# Fitting a nanobody to a helical surface

How does a binder grip a surface where greasy side chains sit among charged ones? Covering nonpolar groups tends to help, but burying a glutamate or arginine strips away its water, a cost that a polar partner must repay. The target here, identified simply as a cytoplasmic protein, poses this problem across a mostly helical site.

Target sequence: MKTPLNMLHDIVAQISEGTTLLEMIYINTEEMNEETDCALTCIIRSFDKTSEIAYAYIEELAKNEKAAPSHRRKYN

Starting nanobody (VHH): EVQLVESGGGLVQPGGSLRLSCAASGFNFDYYNMYWVRQAPGKGLEWVAVISAGTNTTYYVDSVKGRFTISRDNAKKSLYLQMNSLRAEDTAVYYCARIDLLSPGPDRAAALFGYRGQGTLVTVSS

Predicted complex (target, then binder):
Amino acid sequence: MKTPLNMLHDIVAQISEGTTLLEMIYINTEEMNEETDCALTCIIRSFDKTSEIAYAYIEELAKNEKAAPSHRRKYN
Amino acid sequence: EVQLVESGGGLVQPGGSLRLSCAASGFNFDYYNMYWVRQAPGKGLEWVAVISAGTNTTYYVDSVKGRFTISRDNAKKSLYLQMNSLRAEDTAVYYCARIDLLSPGPDRAAALFGYRGQGTLVTVSS
């Protein structure tokens, strides 16, 4: 059974992989109409914001575990 | 303020190796996908490698696959590029970069990699 902290790390990992692929699609597309450009940048911003919120909560949960042993080296 | 400082460039013969380093400060380095990008003389910015936040999953442009390795050390807020089997076409200024979607610009690559340092020159020549 995964802890809430471990589940958040997994969620951030999935978001980060998706964001990286979207970024690479955006970088490597030679021609793009304005609507597609805006859609891709809006999605990337949304994922970046979601990751920011999740990392802030991960930090908060990690502080609440200070009295228990931890094996958090799995993630950066 | 976001600061990225690249180092480790130099002159090397074809087939040689170099290791580039990047020191990051002024932002939460751990939260961001980090890129190496390069600019050959007279050319635009080209992404070379990316390492994702969280999983450290890596992707490379086809021309460097099997020769270059990107890595990061979040404790040291540092990004690295190990470059092996260097070729003349790898000659470029190499930049450590973070994506910036808030910077509009005429060149999509230059705007997108708006957070980058001064660069470090790699010259591969016999």

All structures and effects on binding are computed predictions, presumably sensible guesses, and none is a measurement. Residues are numbered sequentially along each chain, without an antibody numbering scheme. Each mutant is made from and compared with the reference, the best design so far, which at first is the starting nanobody. Edits are always to the binder.

## 1. Thr55 to Val

What happens when valine replaces Thr55 of CDR2, which rests against target Ala13 and hydrogen-bonds to target Glu17?

The edit is predicted to be neutral and is not kept. Valine gives up the hydrogen bond but lies against both residues, so the added packing may offset the loss.

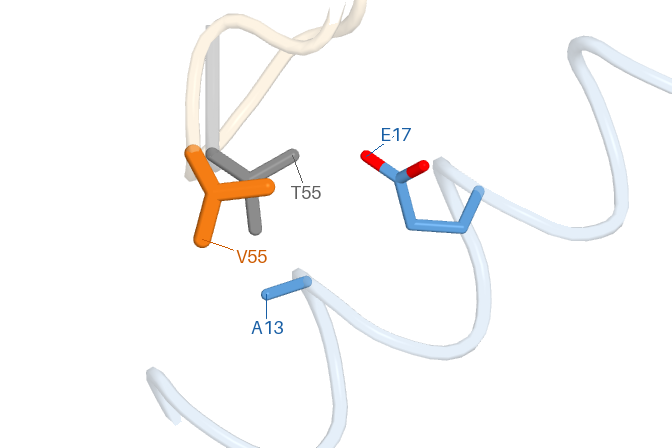
Thr55 to Val, with the old side chain in gray, the new one in orange, and target Ala13 and Glu17 in blue. These views use one predicted model apiece and draw its polar contacts as dashes; some don't hold up in repeat predictions, and the text doesn't count them.

## 2. Val50 to Thr

Val50 in CDR2 sits against target Thr20. How does threonine, similar in shape but polar, compare?

It ranks about level with the reference, so valine stays. Thr50 only grazes target Thr20 and Met24, and binder Trp47 loses its hydrogen bond to target Asn28. Neither change appears to matter much.

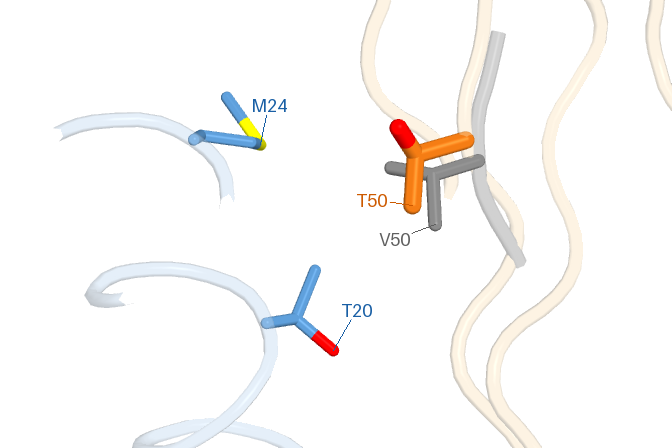
Val50 to Thr, beside target Thr20 and Met24.

## 3. Ser52 to His and Asn56 to Gln

In CDR2, Ser52 brushes target Ser16 and Thr20, while Asn56 has no lasting contact. What if they become histidine and glutamine?

The mutant underperforms in silico and is dropped. It cannot be placed reliably on the target, so there are no new contacts to read, and this pair alone cannot show which edit is responsible.

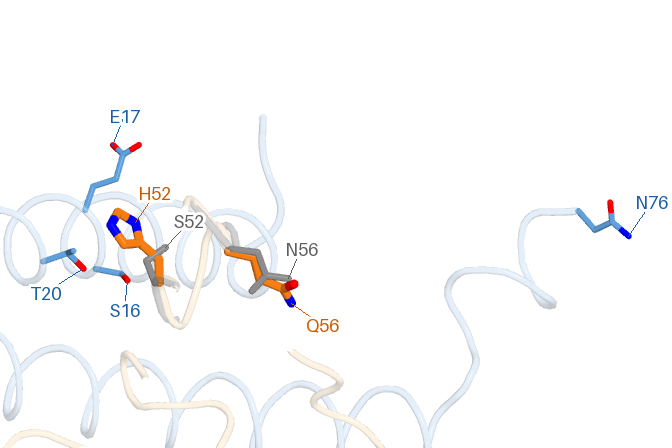
Ser52 to His and Asn56 to Gln, with target Ser16, Glu17, Thr20 and Asn76.

## 4. Asn56 to Gly

What comes of reducing Asn56, which has no regular partner on the target, to glycine?

Predicted affinity is essentially unchanged, and the reference stands. Gly56 also stays clear of the target, though neighboring Thr57 now leans on target Glu17. The asparagine side chain seems dispensable.

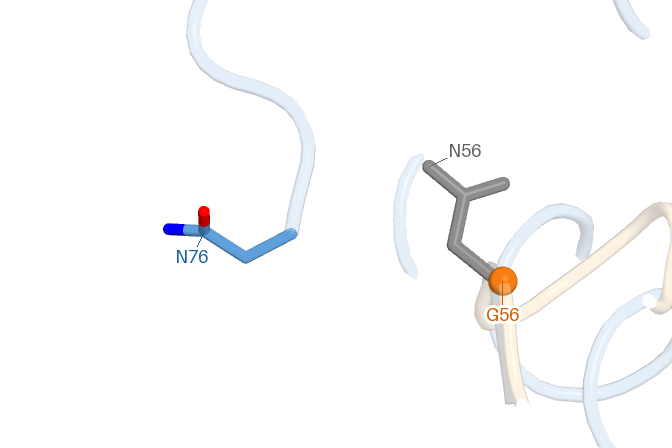
Asn56 to Gly, shown with target Asn76.

## 5. Ser52 to Leu

How does the design respond when Ser52, in light contact with target Ser16 and Thr20, becomes leucine?

This edit is computed to be unfavorable, so serine remains. No dependable bound arrangement emerges. Since the mutant carrying histidine here also ranks lower, a plausible inference is that position 52 has little room for a large side chain.

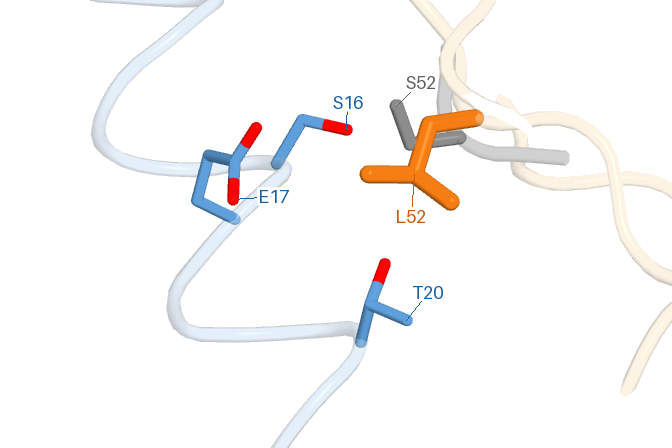
Ser52 to Leu, with target Ser16, Glu17 and Thr20.

## 6. Ile99 to Leu

Ile99 in CDR3 lies against target Glu23. What does a switch to its isomer leucine do?

The two perform alike in silico, and isoleucine is retained. Leu99 keeps that contact and also reaches target Ile27, suggesting that either branching pattern fits.

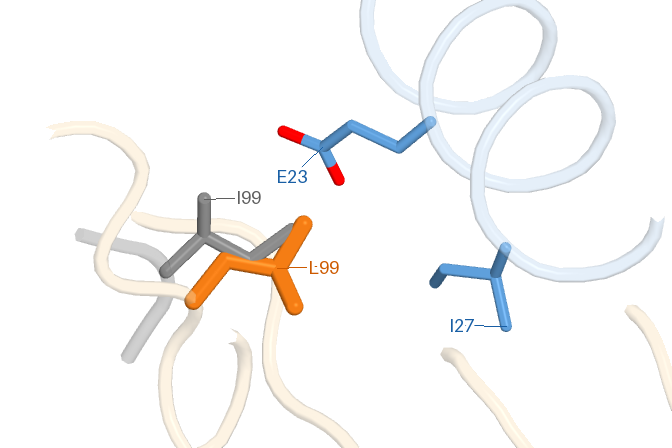
Ile99 to Leu, near target Glu23 and Ile27.

## 7. Asn33 to Ser

What if Asn33 of CDR1, hydrogen-bonded to target Thr20 and Glu23, is shortened to serine?

The change is computed to be neutral and is not adopted. Serine bonds to Thr20 but no longer to Glu23. The loss may be cheap because binder Tyr35 also supplies that carboxylate with a partner.

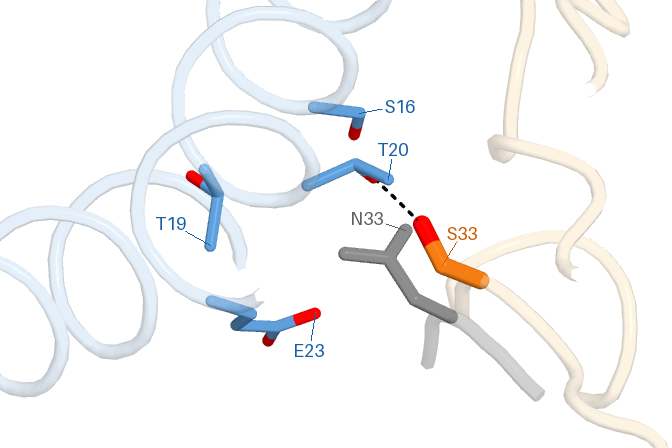
Asn33 to Ser, with target Ser16, Thr19, Thr20 and Glu23.

## 8. Tyr59 to Leu and Phe113 to Trp

Tyr59 in CDR2 covers target Thr20 and Leu21, and Phe113 in CDR3 meets target Ile27. How do leucine at 59 and tryptophan at 113 fare together?

They rank about even with the reference, and neither is kept. Leu59 shifts to target Met24, while Trp113 stays on Ile27. Binder Thr57 and Ile99 pick up packing with target Glu17 and Ile27 respectively, and binder Arg108 stops resting on target Tyr26. Gains and losses may simply balance.

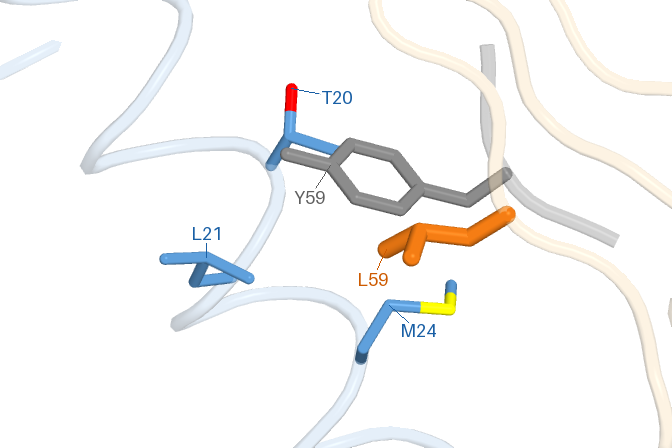
Tyr59 to Leu, with target Thr20, Leu21 and Met24.

## 9. Asp30 to Ile and Phe113 to Pro

What follows when Asp30 of CDR1, which skims target Tyr55, becomes isoleucine, and Phe113, on target Ile27, becomes proline?

The pair is predicted to be deleterious and is discarded. The modelled complex is too uncertain to supply contacts. Proline removes an aromatic ring and constrains the backbone, which could disturb CDR3, but the edit at 30 could also be responsible.

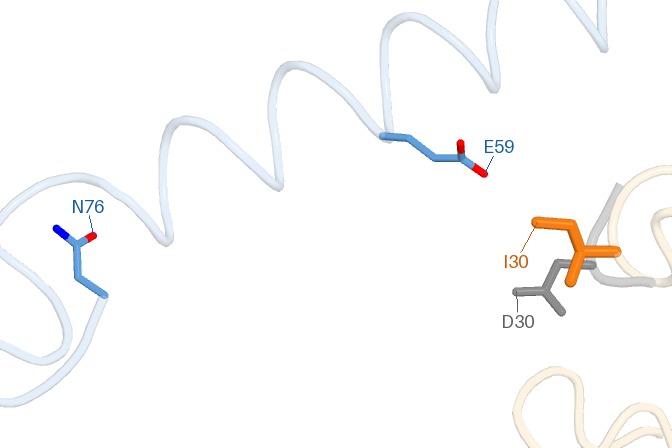
Asp30 to Ile, shown with target Glu59 and Asn76.

## 10. Tyr31 to Ile and Ala53 to Gln

Tyr31 in CDR1 rests on target Tyr55 and hydrogen-bonds to target Glu59, while Ala53 in CDR2 makes a backbone hydrogen bond to target Ser16. What do isoleucine at 31 and glutamine at 53 change?

Predicted affinity hardly moves, so the reference holds. Ile31 touches target Glu52 and Tyr55 without the bond to Glu59, and Gln53 keeps the backbone bond while settling against Ser16. New hydrogen bonds, from binder Asp30 to target Tyr55 and from binder Asn33 to target Ser16 and Thr19, may compensate.

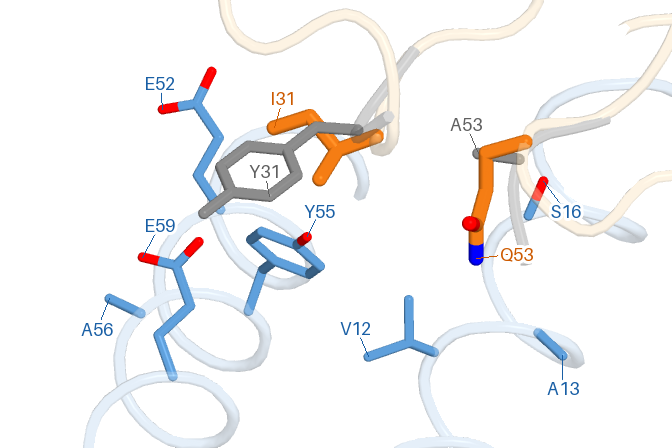
Tyr31 to Ile and Ala53 to Gln, with target residues including Ser16, Glu52, Tyr55 and Glu59.

## 11. Ala53 to Glu and Phe113 to Ile

Ala53 has its backbone bond to target Ser16, and Phe113 its contact with target Ile27. What if they become glutamate and isoleucine?

This mutant ranks lower and is set aside. With no trustworthy placement, contacts cannot explain why. A new negative charge may suit this acidic surface poorly, or position 113 may prefer an aromatic ring, but neither edit is tested alone.

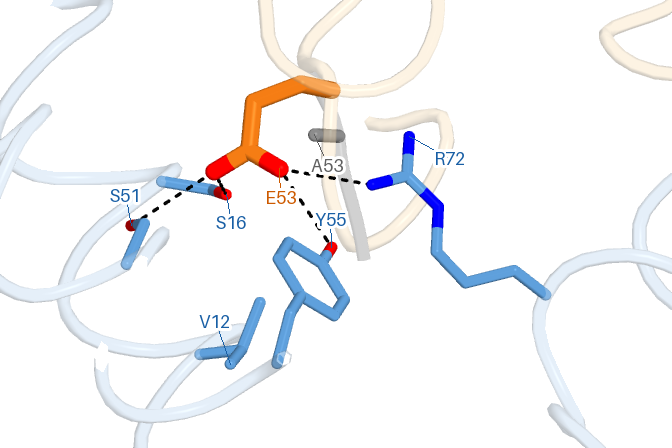
Ala53 to Glu, with target Val12, Ser16, Ser51, Tyr55 and Arg72.

## 12. Arg108 to Phe

Arg108 in CDR3 lies along target Tyr26. How does phenylalanine do in its place?

It matches the reference in silico and is not carried forward. Phe108 also meets Tyr26, and binder Thr57 gains packing against target Glu17. Both side chains end in a flat group, which may be enough for the tyrosine.

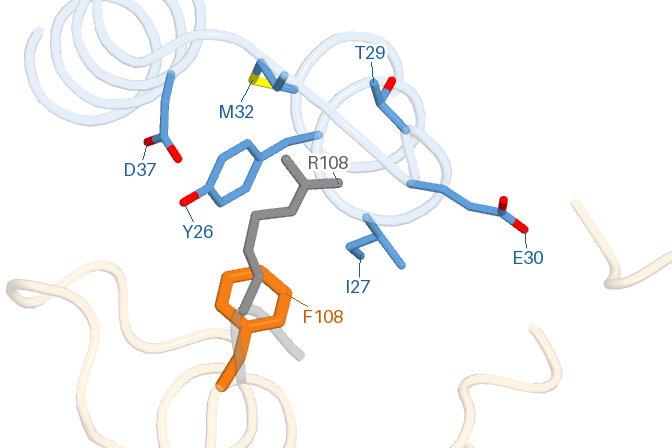
Arg108 to Phe, with target residues including Tyr26, Ile27 and Thr29.

## 13. Tyr31 to Trp

What is the effect of tryptophan in place of Tyr31, which contacts target Tyr55 and hydrogen-bonds to target Glu59?

The edit is predicted to be beneficial, and this mutant becomes the reference. Trp31 spreads over target Glu52, Tyr55, Ala56 and Glu59 and still bonds to Glu59, while binder Tyr32 now leans on Glu52. The indole probably helps by covering more helix while retaining a hydrogen-bond donor, a combination that isoleucine cannot offer.

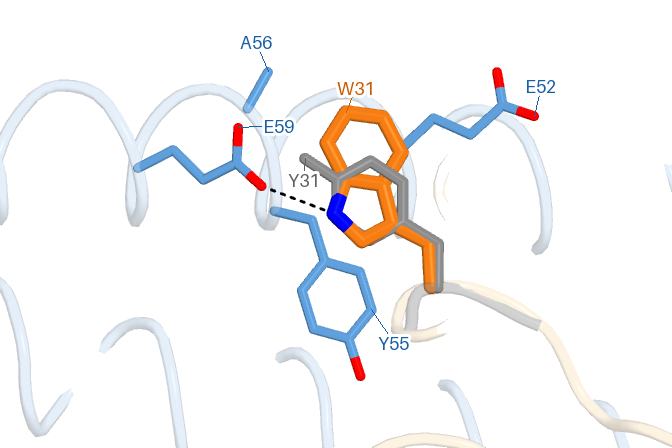
Tyr31 to Trp, with target Glu52, Tyr55, Ala56 and Glu59.

## 14. Gly54 to Ala

In the current reference, Gly54 of CDR2 makes only glancing contact with target Tyr55. What does alanine's methyl group change?

Predicted affinity is higher, so Ala54 joins Trp31 in the reference. It nestles against target Val12 and Ala13 and forms a backbone hydrogen bond to target Ser16. The methyl likely fills a small nonpolar space, and it may also make the loop less flexible.

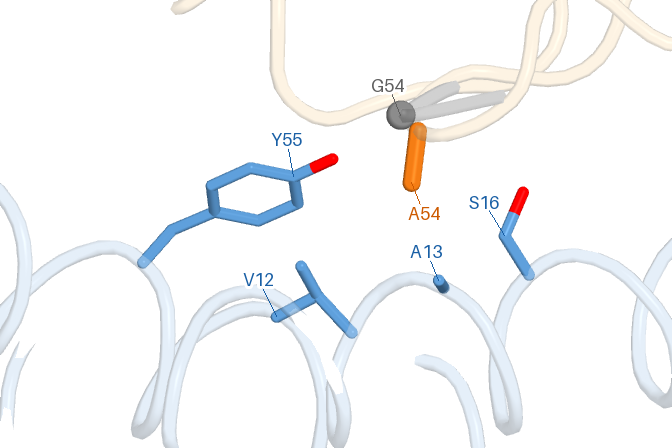
Gly54 to Ala, with target Val12, Ala13, Ser16 and Tyr55.

## 15. Leu102 to Asp and Pro104 to Arg

In CDR3, Leu102 just reaches target Arg45, and Pro104 has no consistent contact. What happens with aspartate at 102 and arginine at 104?

The mutant outperforms the reference in silico, and both edits are carried forward. Asp102 forms a salt bridge with Arg45, Arg104 finds no steady partner, and binder Val50 loses its packing against target Thr20. Charge pairing is the likeliest explanation, though the edits are never separated and replacing proline could also reshape the loop.

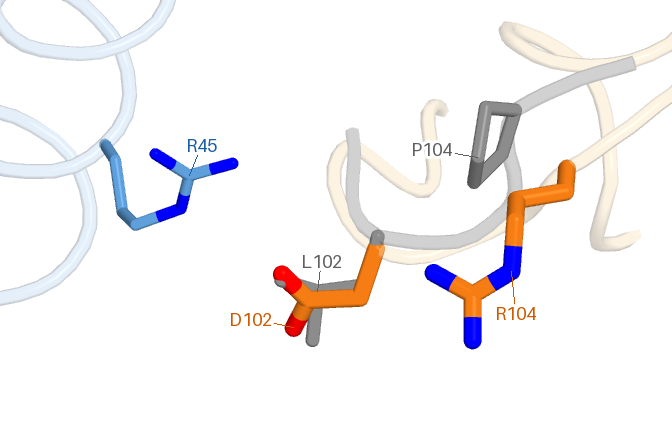
Leu102 to Asp and Pro104 to Arg, with target Arg45.

## 16. Leu112 to Ile

Leu112 in CDR3 sits on target Tyr26 and Ile27. How does isoleucine compare?

The swap is predicted to be neutral, and leucine stays. Ile112 touches the same residues amid scattered shifts elsewhere: binder Val50 trades target Met24 for Thr20, for example, and binder Ala54 gains a backbone hydrogen bond to target Tyr55. This patch apparently accepts either isomer.

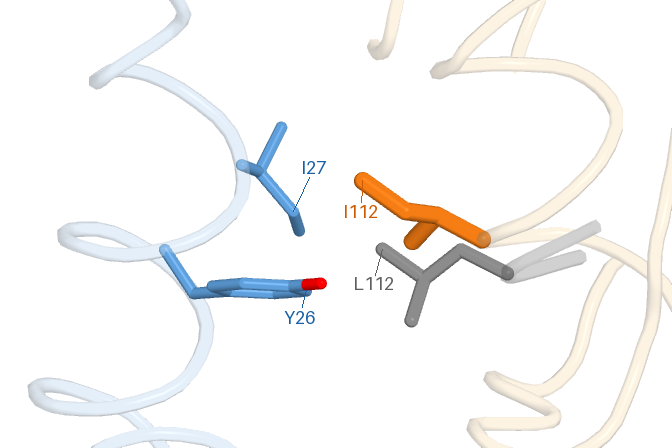
Leu112 to Ile, with target Tyr26 and Ile27.

## Which design ranks highest?

Mutant 15 does, combining Tyr31 to Trp, Gly54 to Ala, Leu102 to Asp and Pro104 to Arg. It ranks far higher than the starting nanobody, and its interface is predicted with confidence.

Final sequence: EVQLVESGGGLVQPGGSLRLSCAASGFNFDWYNMYWVRQAPGKGLEWVAVISAATNTTYYVDSVKGRFTISRDNAKKSLYLQMNSLRAEDTAVYYCARIDLDSRGPDRAAALFGYRGQGTLVTVSS

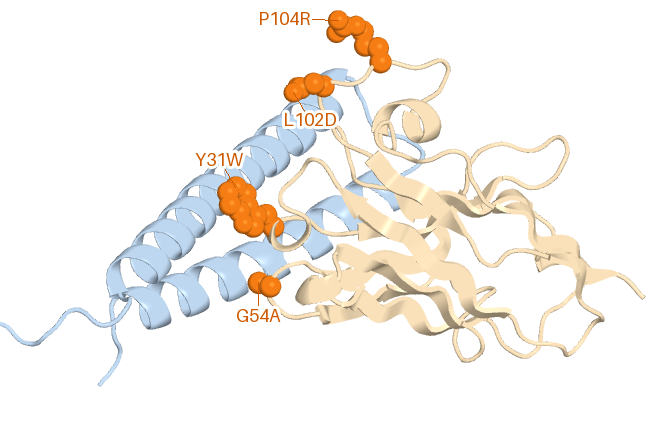
The whole final complex, with the target in pale blue, the binder in pale orange and the side chains that differ from the start as orange spheres.

## What does this target want from a binder?

The predictions favor nonpolar cover for target Met24, Tyr26 and Ile27, supplied by binder Tyr35, Trp47, Val50, Tyr59, Leu112 and Phe113. Nearby carboxylates receive hydrogen-bond donors: binder Asn33 and Tyr35 serve target Glu23, and binder Thr55 and Thr57 serve target Glu17. Conservative edits at binder positions 33, 50, 55, 99 and 112 make little computed difference.

The clearest predicted preferences are for a broad aromatic donor at binder position 31, spanning target Glu52 to Glu59, and a small nonpolar side chain at 54, against target Val12 and Ala13. An acidic residue at 102 also appears to suit target Arg45, next to the packing of binder Leu101, although it is only tested together with Arg104.

The predictions argue against bulk at binder position 52. More tentatively, since the evidence comes from paired edits, they favor keeping an aromatic ring at 113 and avoiding glutamate at 53 or isoleucine at 30.